The target is a bacterial DUF2267 domain-containing protein.

Target sequence: MNFEKYVANGNLFLKELAEELGVPGDKDRAGRILRAVLHALRRRLTPEEFLDLLAQLPMCIKAIAVDGWRITESPDKSIKHVEDLIHAVMEEDRRTAARDLGNEQHAKEAIKAVIRVIKRHVSDGEIKDVEAELPKQLREFIEEA

Starting minibinder sequence: HETPRERARRVLKALARKVKRKIARLKRKGLDWKKFVELLIFAGIVLGLGEEEARRIVERELS

The two are predicted to dock like this:
Amino acid sequence: MNFEKYVANGNLFLKELAEELGVPGDKDRAGRILRAVLHALRRRLTPEEFLDLLAQLPMCIKAIAVDGWRITESPDKSIKHVEDLIHAVMEEDRRTAARDLGNEQHAKEAIKAVIRVIKRHVSDGEIKDVEAELPKQLREFIEEA
Amino acid sequence: HETPRERARRVLKALARKVKRKIARLKRKGLDWKKFVELLIFAGIVLGLGEEEARRIVERELS
């Protein structure tokens, strides 16, 4: 196991995300936003599908995704519309949501940026499997990101 | 009452149970089921278990 390689790959992912979010160099903010989005997706997807998604992400990103997982509320089917996802993400970043995400429209764009980065690291087949568990609005949101 | 380590054990057991059928299906199809076993063990480590304990729990639940 090469810890330096895992850390380097995680940092490259966060650097890519910070650039996609329009805050180059701000890996801490990128990391908080990433955590919030991954944890909101974790709530909506079945544990099986979330694990499939994680399997294709860098090791340190897997760790962020798994951290603090309680499982008791997955899948949370009250997350049906894009607005529900936005609110879930802001809830997961509650302490710093205003700083990191701003208003709902800025949060929506931040979530799209995270999804775009994830889509670059995960196979098209896996993205289609994620979409298959989601209602139409969320499916289209992920496709159009 | 429940320590962080006890919670980690409980959560890892629940995860393993939820994916048990999926892993059995991958095994029958000759697909890469072992990577999901290792992912479960990794999840246990992130949740706060030692590797050997996480491995024992996952292997027991999937047997």

All structures and binding outcomes described here are computed predictions, not measurements.

## Trial 1: F36G

F36G, in binder helix 2, scores far below the starting design, which is the template until a variant outscores it. Phe36 lies against target Asp52, and the glycine variant has no reliable modelled pose. Glycine removes the whole side chain and tends to loosen helices, and either effect may contribute.

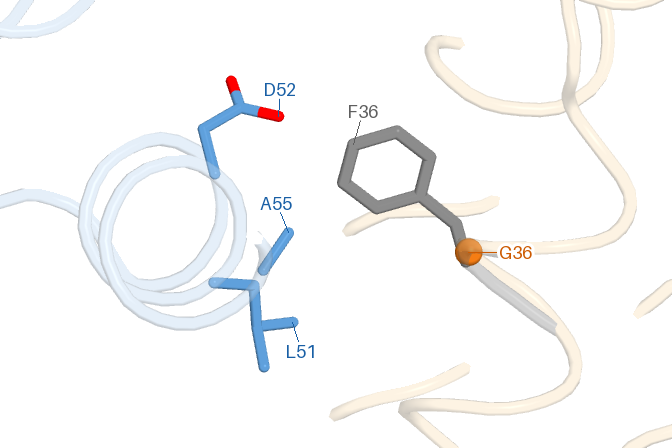
F36G, laid onto the template's pose near target Leu51, Asp52 and Ala55, with the old side chain gray, the new residue orange and target residues blue. Dashes in these pictures mark polar contacts in a single prediction; the text follows the consensus of the predictions, so the two can differ.

## Trial 2: F36K

F36K is also predicted to bind worse than the template. Lysine could in principle pair with target Asp52, but the variant cannot be placed on the target with confidence. A flexible, charged chain appears to be a poor replacement for the ring's packing surface.

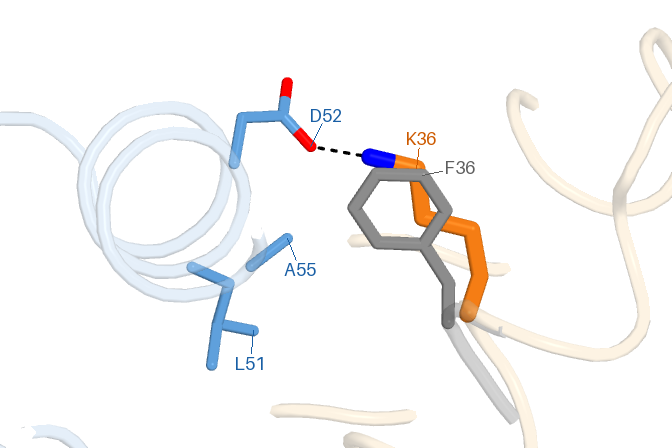
F36K beside target Leu51, Asp52 and Ala55.

## Trial 3: L15M

In helix 1, L15M is computed to be strongly unfavorable. Binder Leu15 makes hydrophobic contact with target Trp69 and Ile71, whereas methionine leaves the binding mode uncertain. Both residues are nonpolar, which suggests that leucine's branched shape matters.

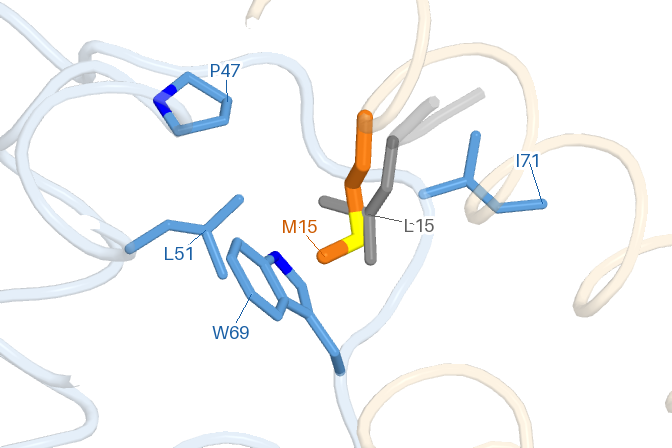
L15M among target Pro47, Leu51, Trp69 and Ile71.

## Trial 4: L39V

The helix 2 substitution L39V scores below the template. Leu39 rests against target Leu51, Ala55 and Lys62, and no dependable complex emerges with valine. The shorter side chain may not span this surface, and valine is also less suited to a helix.

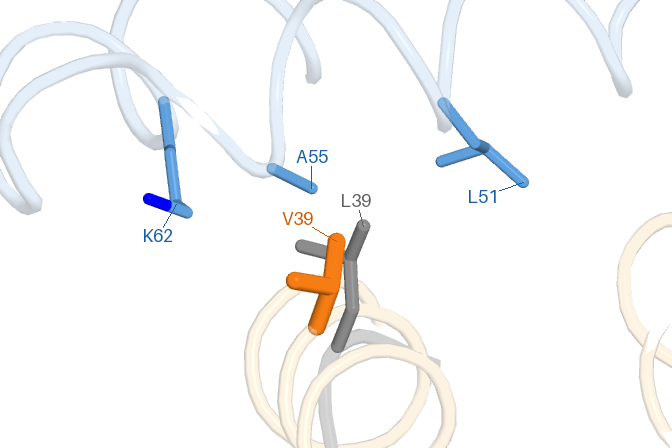
L39V facing target Leu51, Ala55 and Lys62.

## Trial 5: A43R

With A43R, the design is predicted to bind much worse. Ala43 in binder helix 2 sets its methyl group against target Val66. The arginine variant has no well-defined pose, plausibly because this close, nonpolar contact cannot accommodate a long, charged side chain.

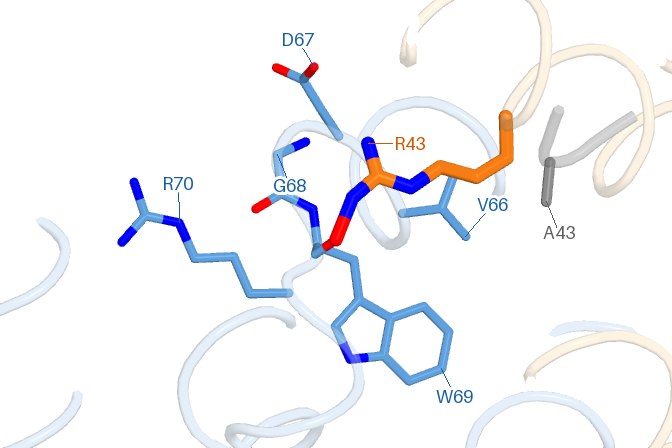
A43R near the target segment from Val66 to Arg70.

## Trial 6: V11L

V11L is computed to be unfavorable. Val11, in binder helix 1, contacts Ile71 in a target loop, but with leucine the binder's placement is uncertain. The change in reach and branching may spoil the fit, although there are no reliable new contacts to confirm this.

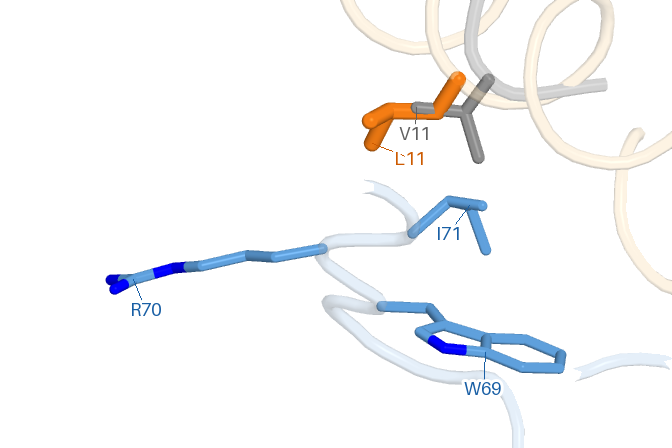
V11L alongside target Trp69, Arg70 and Ile71.

## Trial 7: K18Y

K18Y scores far below the template. Lys18 in binder helix 1 leans on target Pro47 and Ile71, and tyrosine yields no trustworthy arrangement of the two proteins. A bulky, rigid ring may crowd this part of the interface.

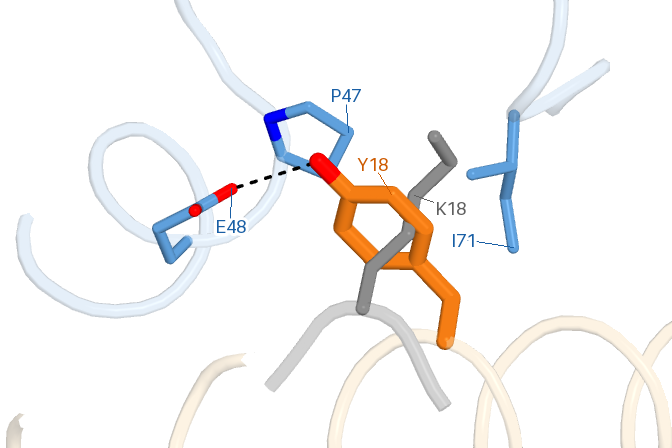
K18Y with target Pro47, Glu48 and Ile71.

## Trial 8: L15Y

The L15Y variant is predicted to bind far worse. Leucine's packing against target Trp69 and Ile71 again gives way to an uncertain pose. Together with the methionine result, this suggests a site that fits leucine closely and has little tolerance for longer or larger groups.

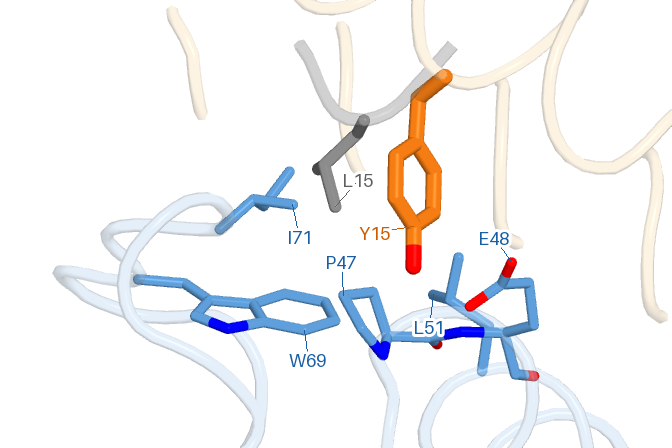
L15Y near target Pro47, Leu51, Trp69 and Ile71.

## Trial 9: K18A

K18A scores far above the starting design and becomes the template. Where lysine packed against target Pro47 and Ile71, alanine only grazes Pro47 and Glu48. Meanwhile, binder Val11 gains contacts with target Trp69 and Arg70. Removing bulk probably lets helix 1 settle against the target loop, which also fits the tyrosine result. A side chain can touch the target and still hinder the overall fit.

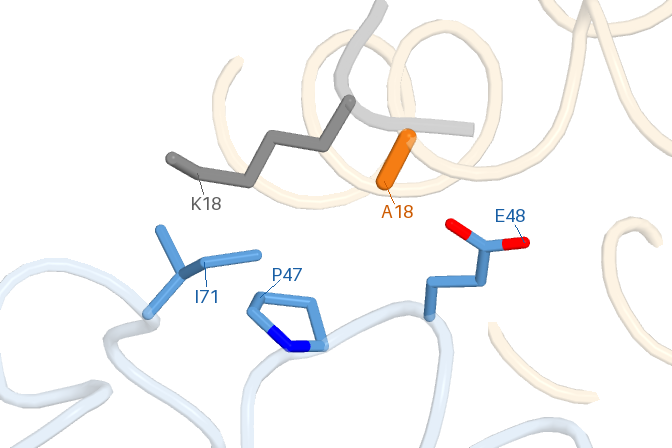
K18A next to target Pro47, Glu48 and Ile71.

## Trial 10: L47S

On the new template, L47S is computed to be highly unfavorable. Leu47 in binder helix 2 covers target Val66 and Trp69, and the serine variant lacks a credible pose. A small, polar side chain presumably leaves this hydrophobic patch poorly buried.

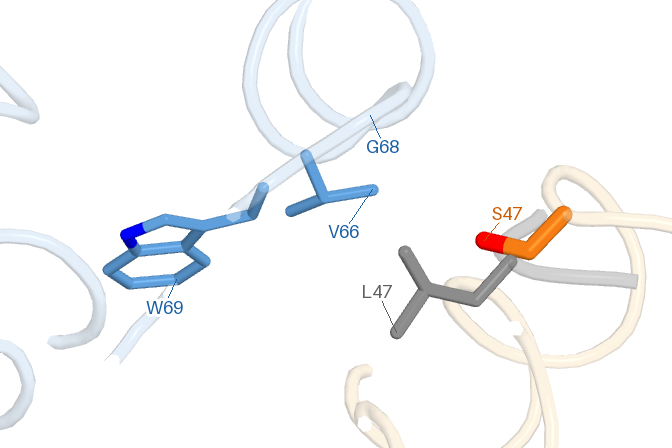
L47S opposite target Val66, Gly68 and Trp69.

## Trial 11: V19F

V19F is predicted to bind much worse than the template. Val19 in binder helix 1 sits against target Glu48, while phenylalanine leaves the complex poorly defined. The ring may need more room than is available beside this target helix.

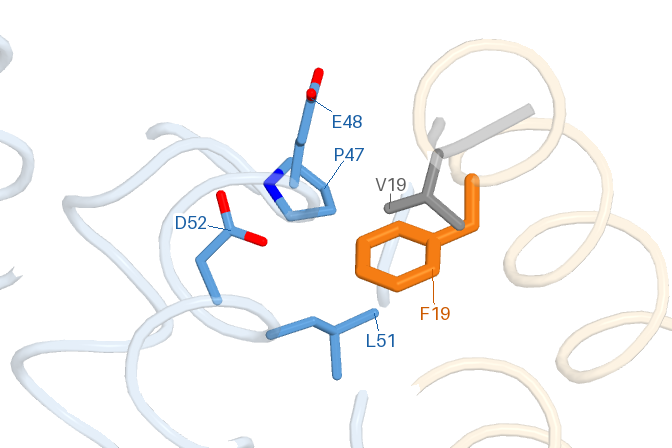
V19F beside target Pro47, Glu48, Leu51 and Asp52.

## Trial 12: A14I

A14I, in helix 1, is computed to be favorable and is carried forward with K18A. Both alanine and isoleucine contact target Ile71, but the larger side chain probably buries more of its nonpolar surface. Neighboring contacts shift as well: binder Ala18 now packs against target Glu48, and binder Val11 loses its contact with target Trp69.

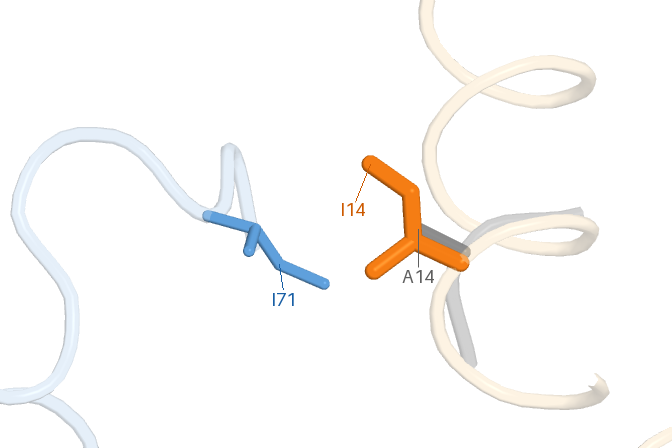
A14I against target Ile71.

## Trial 13: L39F

L39F scores below the template. Phenylalanine keeps leucine's contacts with target Leu51, Ala55 and Lys62 and also reaches Leu54. Binder Phe36 gains a contact with target Leu51, but binder Phe42 loses its packing against target Lys62. The added contacts bring no net benefit, perhaps because the ring disturbs the seating of helix 2. Since valine is also unfavorable, leucine seems the closest fit.

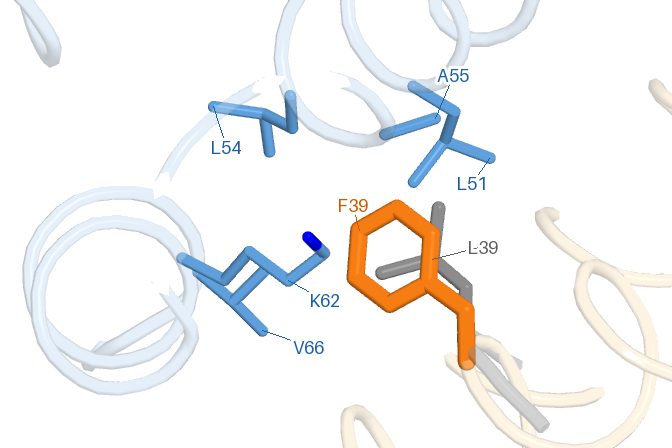
L39F among target Leu51, Leu54, Ala55, Lys62 and Val66.

## Trial 14: K22E

The charge reversal K22E, in helix 1, is computed to be strongly unfavorable. Lys22 lies along target Glu48 and Asp52 and forms a salt bridge with the latter. Glutamate gives no reliable pose, most likely because it replaces attraction to this acidic patch with repulsion.

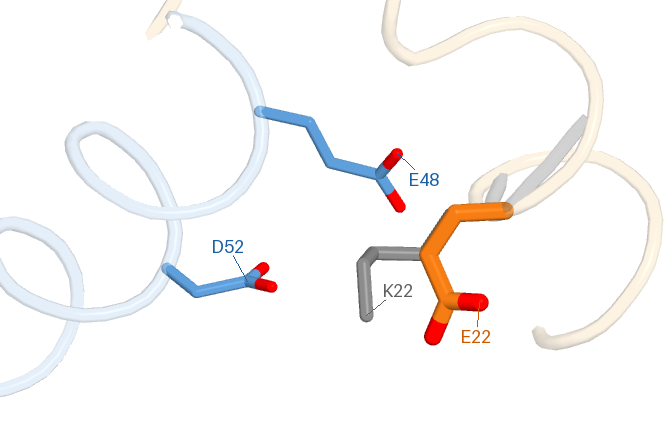
K22E, laid onto the template's pose, with target Glu48 and Asp52.

## Trial 15: F36Y

F36Y is predicted to bind better and joins the template. Before the substitution, Phe36 touches target Asp52 and Ala55. Tyrosine retains the Asp52 packing, though not that with Ala55, and adds a hydrogen bond to Asp52. Binder Lys22 also gains a salt bridge with target Glu48, while binder Ala18 eases away from that residue. The benefit plausibly comes from adding polar interactions while keeping the ring that glycine and lysine lack.

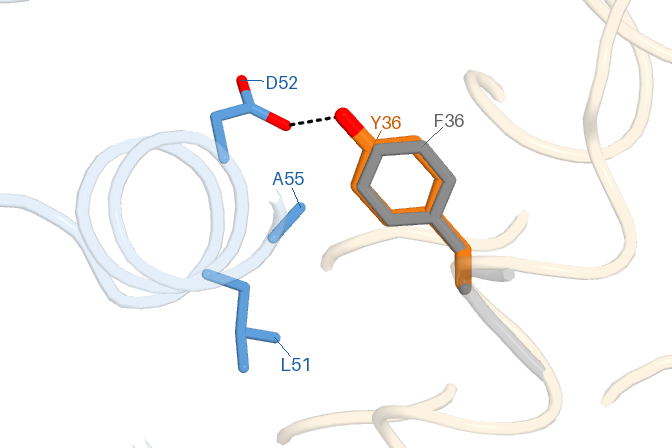
F36Y facing target Leu51, Asp52 and Ala55.

## Trial 16: A18S

A18S scores about level with the template, so alanine stays. Serine packs against target Glu48, where alanine only brushes Pro47 and Glu48. Small size appears to matter more than polarity at this position.

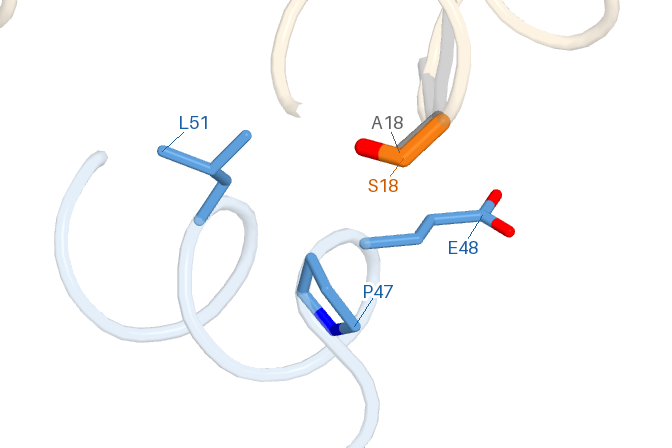
A18S near target Pro47, Glu48 and Leu51.

## Trial 17: R7Y

R7Y, in helix 1, scores far below the template. Arg7 rests against target Arg70 despite their like charges, and tyrosine instead forms a hydrogen bond to the backbone of target Trp69. Elsewhere, binder Val11 and Leu47 lose their packing against target Arg70 and Trp69, respectively, and binder Lys35 loses its hydrogen bond to the backbone of target Ala55. These losses across both helices probably outweigh the new bond and any relief of repulsion.

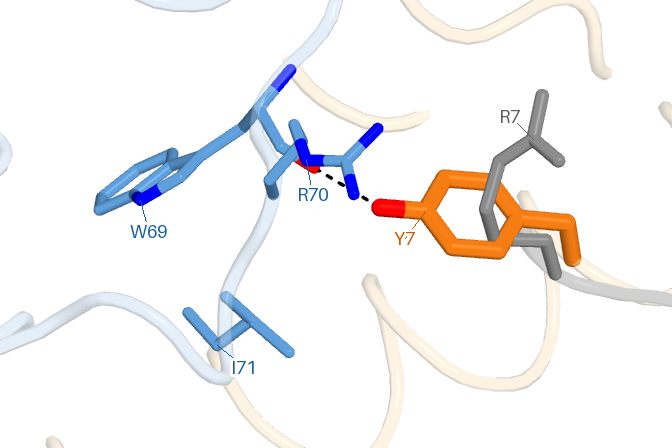
R7Y alongside target Trp69, Arg70 and Ile71.

## Trial 18: L31K

L31K is computed to be roughly neutral and is not carried forward. Position 31 lies in a binder loop, where neither leucine nor lysine makes persistent contact with the target, which likely explains the indifference.

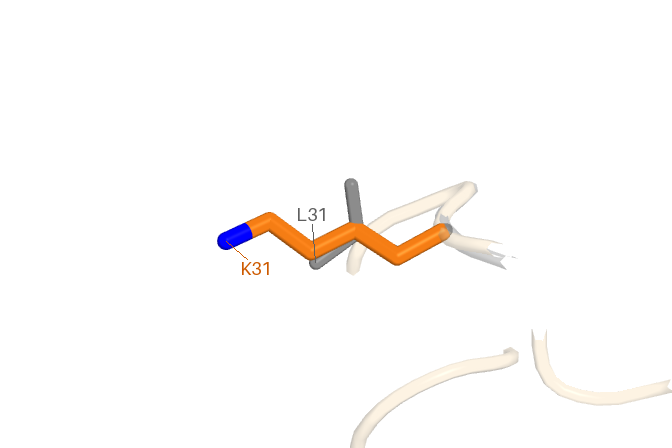
L31K, with no target residue close enough to be drawn.

## Final design and target preferences

The best design combines A14I, K18A and F36Y. It scores far above the start, and its interface is predicted with confidence.

Final sequence: HETPRERARRVLKILARAVKRKIARLKRKGLDWKKYVELLIFAGIVLGLGEEEARRIVERELS

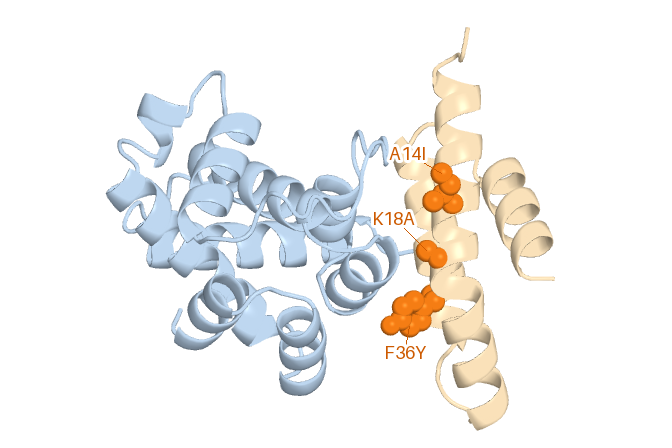
The final complex, with the target pale blue, the binder pale orange and the side chains changed by A14I, K18A and F36Y as orange spheres.

The predictions favor closely fitted nonpolar side chains against the target stretch from Val66 to Ile71. The binder supplies Val11, Ile14 and Leu15 from helix 1, and Ala43 and Leu47 from helix 2. Leucine is preferred at binder position 39, against target Leu51, Ala55 and Lys62. Binder Phe42 and Val46 extend the modelled packing toward target Met59, Ala63 and Asp67, although neither is varied here.

At the acidic patch formed by target Glu48 and Asp52, the predictions favor a positive charge at binder position 22 and a hydrogen-bonding aromatic ring at 36. Binder position 18 is best kept small, as alanine or serine, and arginine is preferred to tyrosine at 7 despite the nearby target Arg70.

The binder changes predicted to be costly are bulk at 18, 19 or 43, a negative charge at 22, loss of the ring at 36 and a small polar residue at 47. Even hydrophobic replacements at 11, 15 and 39 score lower, suggesting that this target selects for side-chain shape as well as nonpolar character.